Sequence changes in a minibinder against KhpA

The target is the RNA-binding protein KhpA from Myxococcota: MPDEPDERDERDDRGDGGRDNGGGRPDSNADLAELIRFLAVNLVDKPDEVRVELVEERQANVYELEVAETDLGKVIGRGGKTARALRTIVQAVAPRSRKRTLVEILE

The starting design is an 81-residue minibinder: SREAEELVEALAYILAAWIDNIITELPPGRRAAIFEANVRGYTRMAEVKLAPIDPEGGMRRWRRERDRLRREFERKARAAQ

All structures and outcomes here are computed, with a prediction of the interface, not an assay, deciding each verdict.

What is the expected binding outcome of Arg44Met in the starting design, the first parent sequence? Probably diminished binding. Arg44, on the binder's second helix, has no lasting contact with the target, yet with methionine there the binder cannot be placed reliably. The contacts do not explain the loss, and arginine stays.

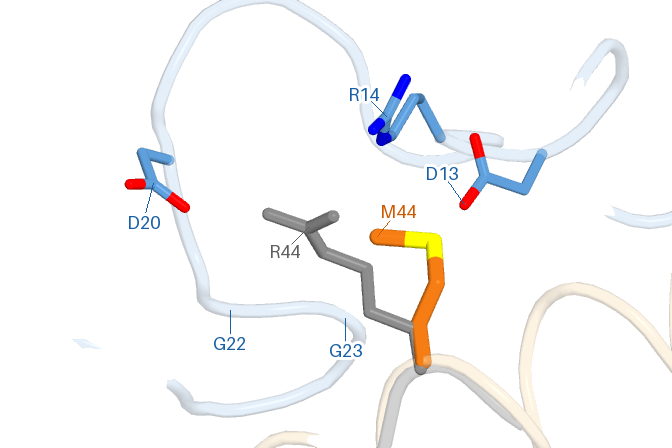
Arg44Met, laid onto the parent's pose, with the old side chain gray, the new one orange, and target Asp13, Arg14, Asp20, Gly22 and Gly23 blue. The close-ups each come from a single predicted structure, whose polar contacts are dashed; the text counts only contacts that most of the models share.

How does Leu7Ser/Ile14Phe stack up against the parent sequence on predicted binding? Far behind it. On the binder's first helix, Leu7 rests against target Ile89 and Ala92, and Ile14 against target Leu43, Ala85 and Ile89. The variant has no dependable pose and is dropped. Serine removes nonpolar surface while phenylalanine adds bulk, and either could spoil the fit.

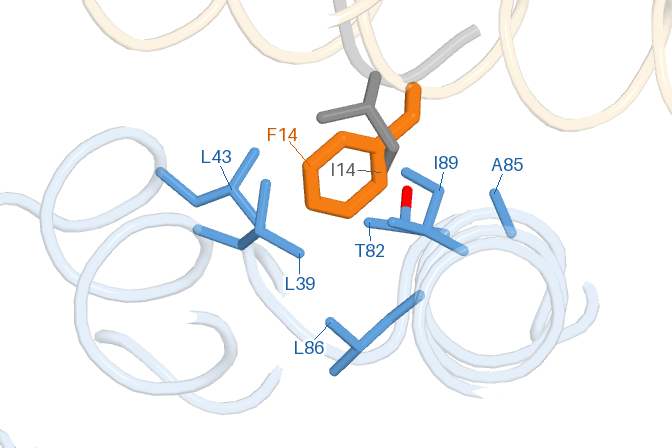
Ile14Phe with target Leu39, Leu43, Thr82, Ala85, Leu86 and Ile89.

How does Trp18Asn rate as a change to predicted binding? Neutral, most likely. Tryptophan at this first-helix position lies against target Asn42, and the much smaller asparagine does too, although the binder shifts. The large ring therefore seems to add little. With no clear gain, the parent sequence stands.

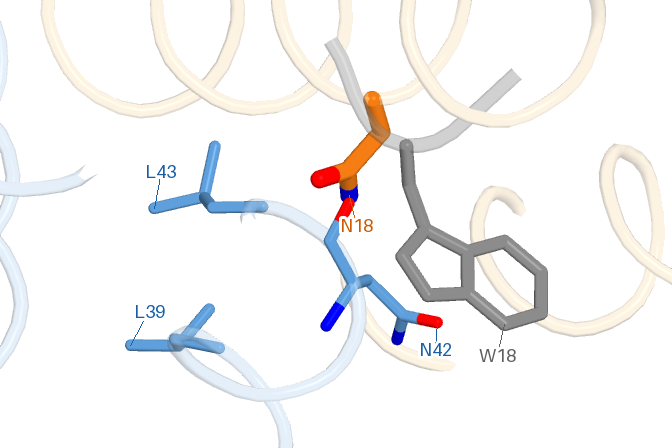
Trp18Asn with target Leu39, Asn42 and Leu43.

Does Asn21Thr hurt or help modelled binding? It hurts badly. Asn21, on the binder's first helix, only grazes target Val41, Asn42, Leu43 and Val44, but the threonine variant finds no convincing placement. Such light contact hardly explains so large a loss, though the shorter, branched threonine may fail to reach polar groups available to an amide. Asparagine is kept.

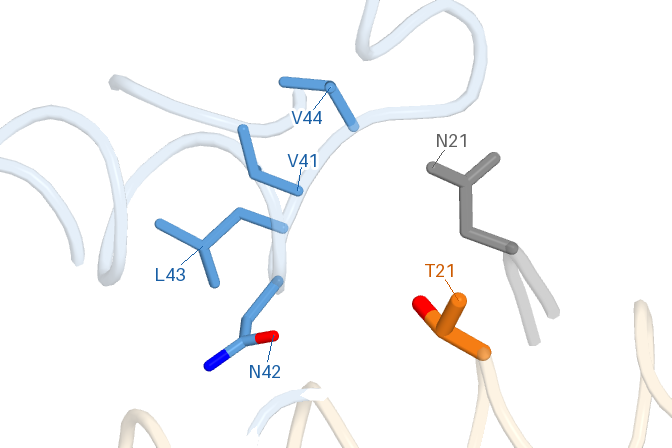
Asn21Thr with target Val41, Asn42, Leu43 and Val44.

Is Ile14Tyr expected to keep, gain or lose binding? It is likely to lose binding. Isoleucine touches target Leu43, Ala85 and Ile89. Tyrosine keeps those partners, adds target Leu39, Thr82 and Leu86, and hydrogen bonds to the Leu39 backbone. The binder also moves, which suggests that the ring fits only at the expense of a better overall arrangement. Ile14 stays.

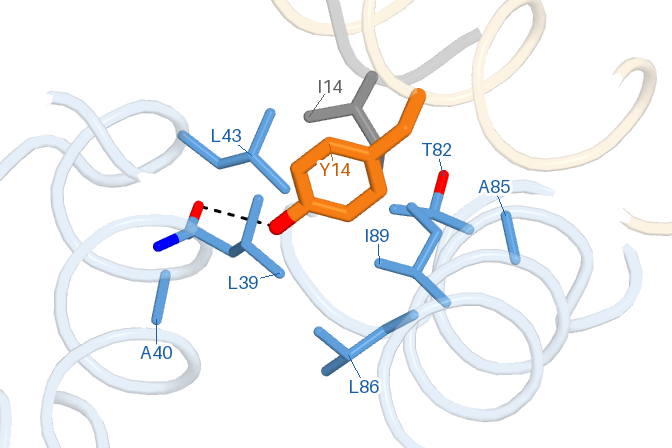
Ile14Tyr with target Leu39, Ala40, Leu43, Thr82, Ala85, Leu86 and Ile89.

What is the expected effect of Leu11Thr/Glu36Tyr? Probably weaker binding. Binder Leu11, on the first helix, leans on target Ile89, while Glu36, on the second, has no regular target partner. The variant's placement is uncertain, and it is set aside. A smaller, more polar threonine may cover Ile89 poorly, but this trial cannot separate the two changes.

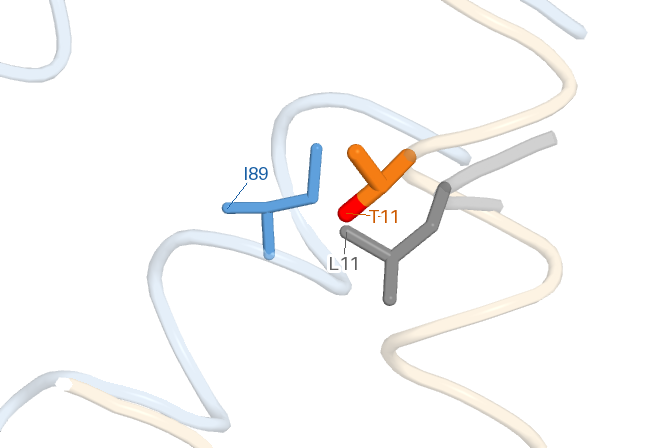
Leu11Thr with target Ile89.

Where does Leu11Val/Arg40Ala stand against the parent sequence on predicted binding? Behind it. Valine still meets target Ile89, and neither arginine nor alanine at second-helix position 40 holds a target contact. The pose shifts, bringing binder Ile14 against target Leu86. The shorter valine may make the helix sit differently, though an indirect effect of losing Arg40 is also possible. Neither change is kept.

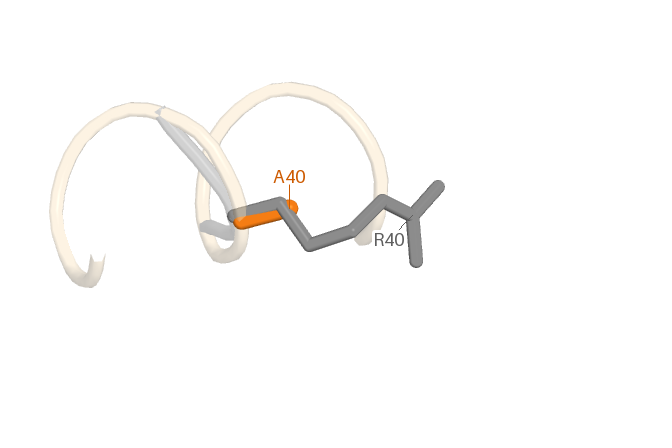
Arg40Ala, with the old binder laid onto the new pose and no target residue near enough to draw.

How does Tyr13Ile rate for predicted binding? Beneficial, most likely. Tyrosine, on the binder's first helix, lies across target Lys81, Thr82 and Ala85. Isoleucine gives up Thr82 and keeps the others. A compact nonpolar side chain may sit more comfortably against the alanine and the hydrocarbon stem of the lysine. This variant becomes the parent sequence.

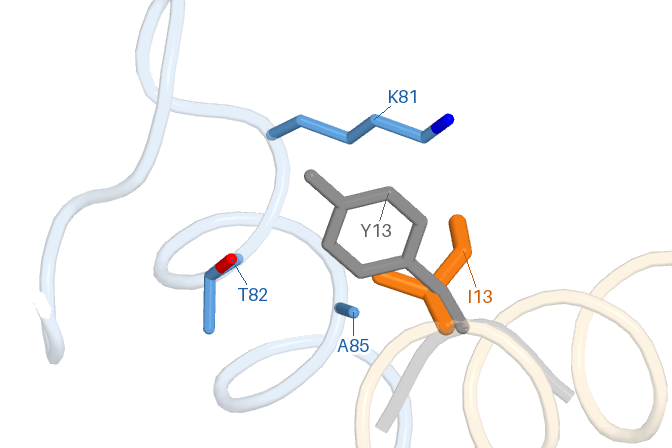
Tyr13Ile with target Lys81, Thr82 and Ala85.

Does Ile13Val hurt or help computed binding? Neither. Valine touches target Lys81 and Ala85 just as isoleucine does. Both are nonpolar and branch close to the backbone, so the extra carbon of isoleucine appears to matter little here. The parent sequence retains Ile13.

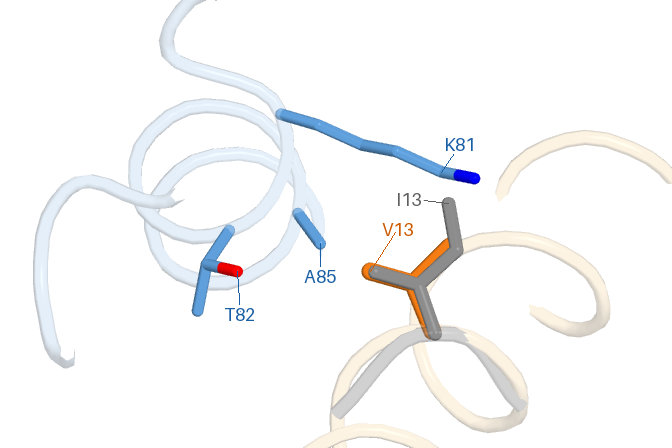
Ile13Val with target Lys81, Thr82 and Ala85.

Should Ala10Met/Glu25Arg be expected to keep, gain or lose binding? It is likely to lose a great deal. Both positions are on the binder's first helix, where Ala10 nestles against target Ala85, Thr88 and Ile89, and Glu25 sits near the similarly charged target Asp45. No reliable complex emerges for the variant. Arginine should in principle ease the repulsion, so crowding by methionine is a plausible cause, though it is not tested alone. Both changes are dropped.

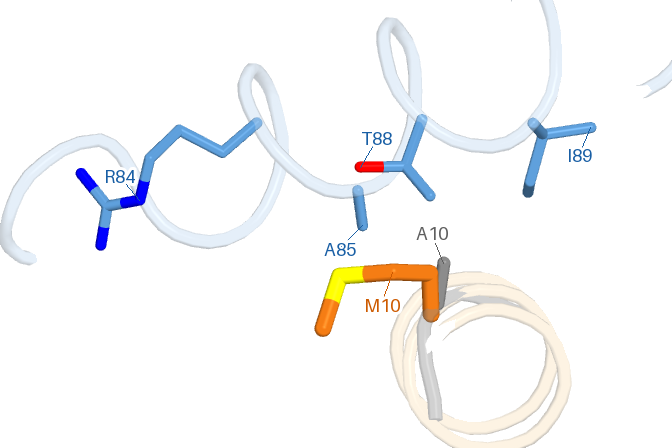
Ala10Met, laid onto the parent's pose, with target Arg84, Ala85, Thr88 and Ile89.

What binding outcome is expected from Leu7Trp? Probably greatly diminished binding. Leucine fits against target Ile89 and Ala92, whereas tryptophan leaves the binder without a trustworthy pose. Being hydrophobic is apparently not enough, and the broad, rigid ring may be too large to lie against this target helix. Leu7 stays.

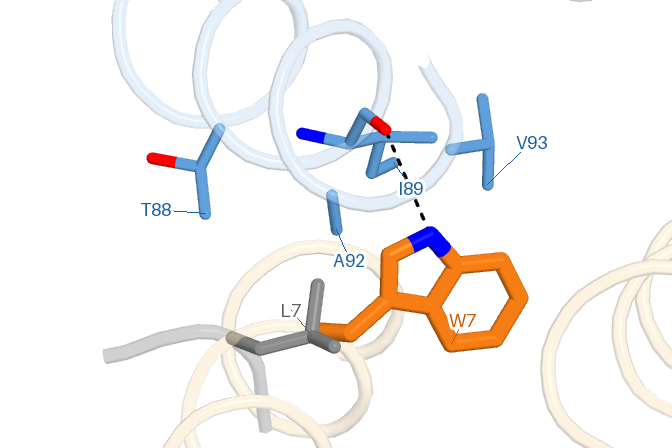
Leu7Trp with target Thr88, Ile89, Ala92 and Val93.

How does Ile13Gln/Met45Glu compare with the parent sequence on predicted binding? It falls far behind. In the parent, binder Ile13 meets target Lys81 and Ala85, and Met45, on the second helix, meets target Leu35. The variant cannot be positioned with confidence and is discarded. Both changes put polar groups at nonpolar contacts, where shedding water is costly, so either or both could be responsible.

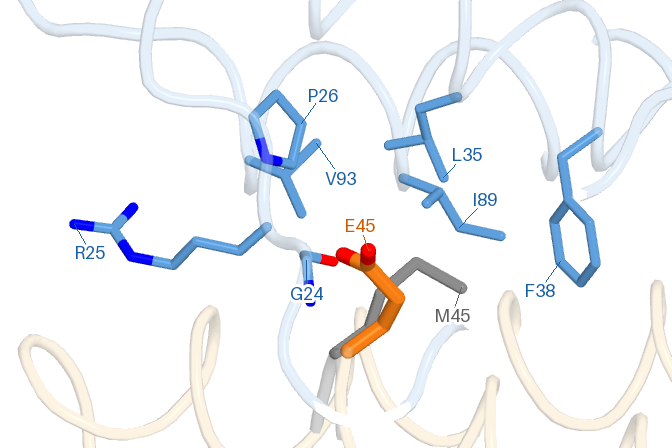
Met45Glu, laid onto the parent's pose, with target residues including Arg25, Leu35, Phe38, Ile89 and Val93.

How does Trp18Met/Thr24Arg rate for predicted binding? Strongly beneficial, most likely. In the parent, Trp18 touches target Asn42 and hydrogen bonds to its backbone; methionine keeps the contact without the bond. Farther along the first helix, Thr24 has no steady partner, but arginine reaches target Asp45 and forms a salt bridge. The charge pair and the flexible methionine may both contribute, in unknown shares. Both enter the parent sequence.

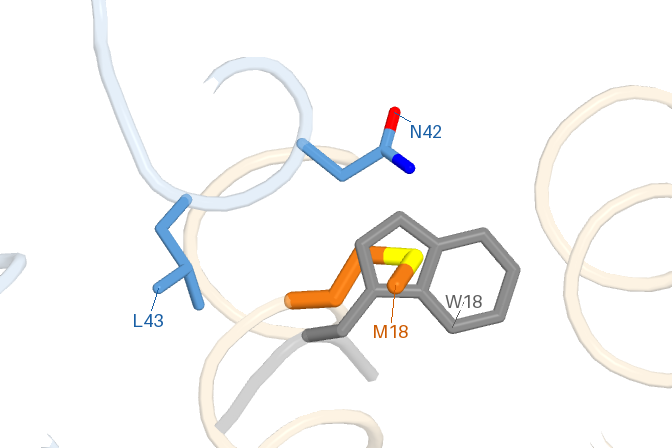
Trp18Met with target Asn42 and Leu43.

Does Ile14Phe on its own hurt or help modelled binding? It hurts severely. Isoleucine now sits against target Ala85, Leu86 and Ile89. Phenylalanine also reaches target Leu39, Leu43 and Thr82, but binder Tyr42 loses its contact with target Phe38. As with tyrosine at position 14, the ring touches more and fares worse, perhaps because it wedges the surfaces apart elsewhere. Isoleucine is retained.

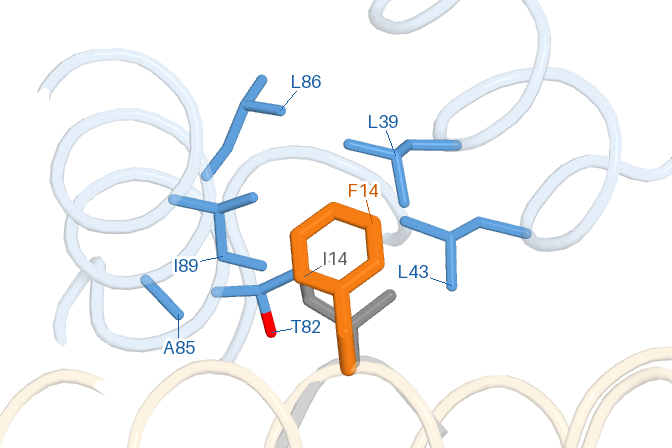
Ile14Phe among target Leu39, Leu43, Thr82, Ala85, Leu86 and Ile89.

Is Glu6Arg/Met18Phe expected to keep, gain or lose binding? It is likely to lose binding. Position 6, early in the binder's first helix, only brushes target Thr88 with either side chain. Phenylalanine, like methionine, contacts target Asn42. Binder Tyr42 gains a hydrogen bond to that residue, while binder Asn21 loses its bond to the Asn42 backbone. The ring may disturb this polar arrangement, although Arg6 could also play a part. The parent sequence stands.

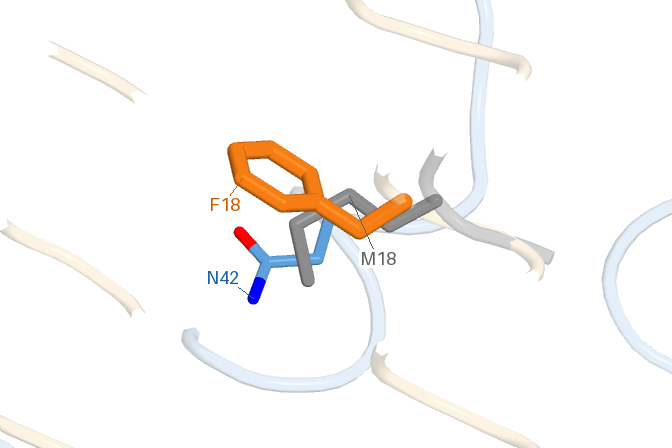
Met18Phe with target Asn42.

What is the expected binding outcome of Met18Tyr? Probably diminished binding. Tyrosine preserves the contact with target Asn42, and binder Tyr42 again gains a hydrogen bond there. However, binder Asn21 and Asn38 lose their hydrogen bonds to Asn42, and binder Tyr42 leaves target Phe38. This single change supports the inference that a rigid ring at position 18 suits its neighbours less well than methionine, which stays.

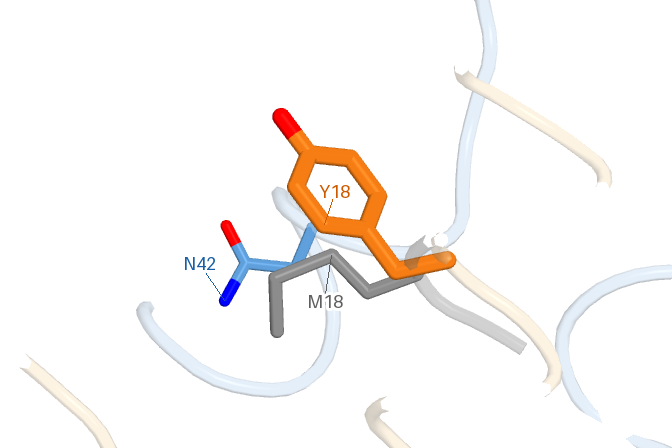
Met18Tyr with target Asn42.

How does Met45Ser/Val48Gln stack up against the parent sequence on predicted binding? Behind it. On the binder's second helix, Met45 touches target Val93 in this parent, whereas serine touches target Phe38. Val48 skims target Arg25, and glutamine finds no lasting partner. Binder Ile14 also loses target Leu86, and binder Asn21 loses its bond to the target Asn42 backbone. Reduced nonpolar bulk may loosen the interface, but neither change is isolated, and neither is kept.

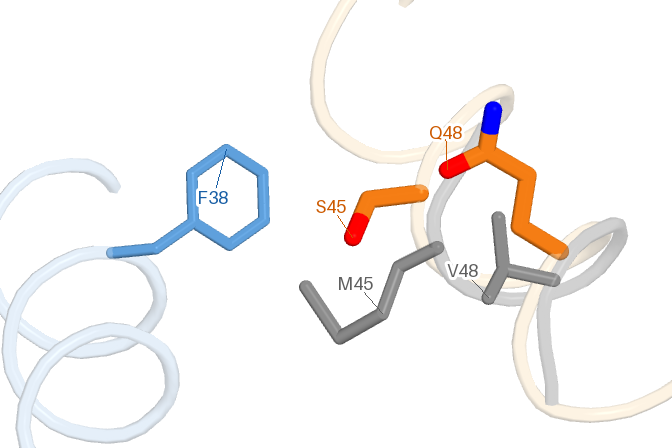
Met45Ser/Val48Gln with target Phe38, the old binder laid onto the new pose.

How does Tyr42Leu rate as a change to predicted binding? Strongly beneficial, most likely. Tyrosine, on the binder's second helix, presses on target Phe38 and Leu39, which leucine scarcely reaches. Binder Met18 now settles against both, suggesting that the smaller residue makes room for it. Binder Asn21 trades its hydrogen bond to the target Asn42 backbone for close contact with that residue, and binder Met45 leaves target Val93. The change is carried forward.

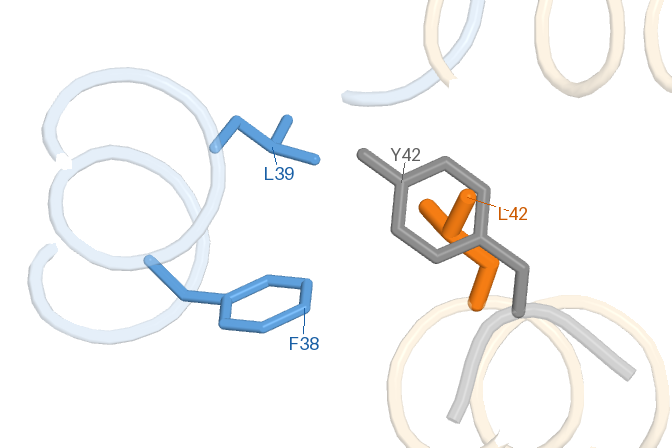
Tyr42Leu with target Phe38 and Leu39.

The best design of the series carries Tyr13Ile/Trp18Met/Thr24Arg/Tyr42Leu, has a confidently modelled interface, and ranks far above the start in predicted binding: SREAEELVEALAIILAAMIDNIIRELPPGRRAAIFEANVRGLTRMAEVKLAPIDPEGGMRRWRRERDRLRREFERKARAAQ

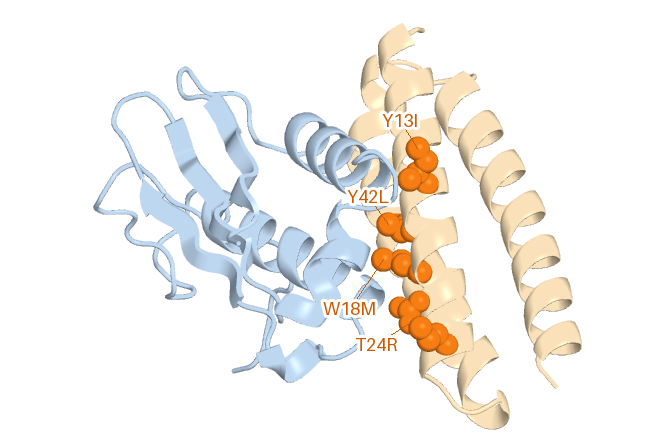
The final complex, with the target pale blue, the binder pale orange, and side chains that differ from the start as orange spheres.

Against KhpA, the predictions favor a first helix that lays small and medium nonpolar side chains along the target surface from Lys81 to Ala92. Binder Leu7, Ala10, Leu11 and Ile14 gather around target Ile89, and isoleucine or valine at position 13 covers target Lys81 and Ala85. Target Leu35, Phe38 and Leu39 are served by flexible methionines at binder positions 18 and 45, with leucine preferred to tyrosine at binder position 42.

At the polar edge, the favored design pairs binder Arg24 with target Asp45, while binder Asn21 hydrogen bonds to the target Val44 backbone and binder Asn38 to target Asn42. The predictions argue against aromatic rings at binder positions 7, 14 and 18, threonine at 21 and methionine at 44. Less certainly, because the changes come in pairs, they also disfavor enlarging Ala10, shortening Leu11, or making positions 7, 13 and 45 polar. Overall, they favor side chains that fit alongside their neighbours over those that simply touch more of the target.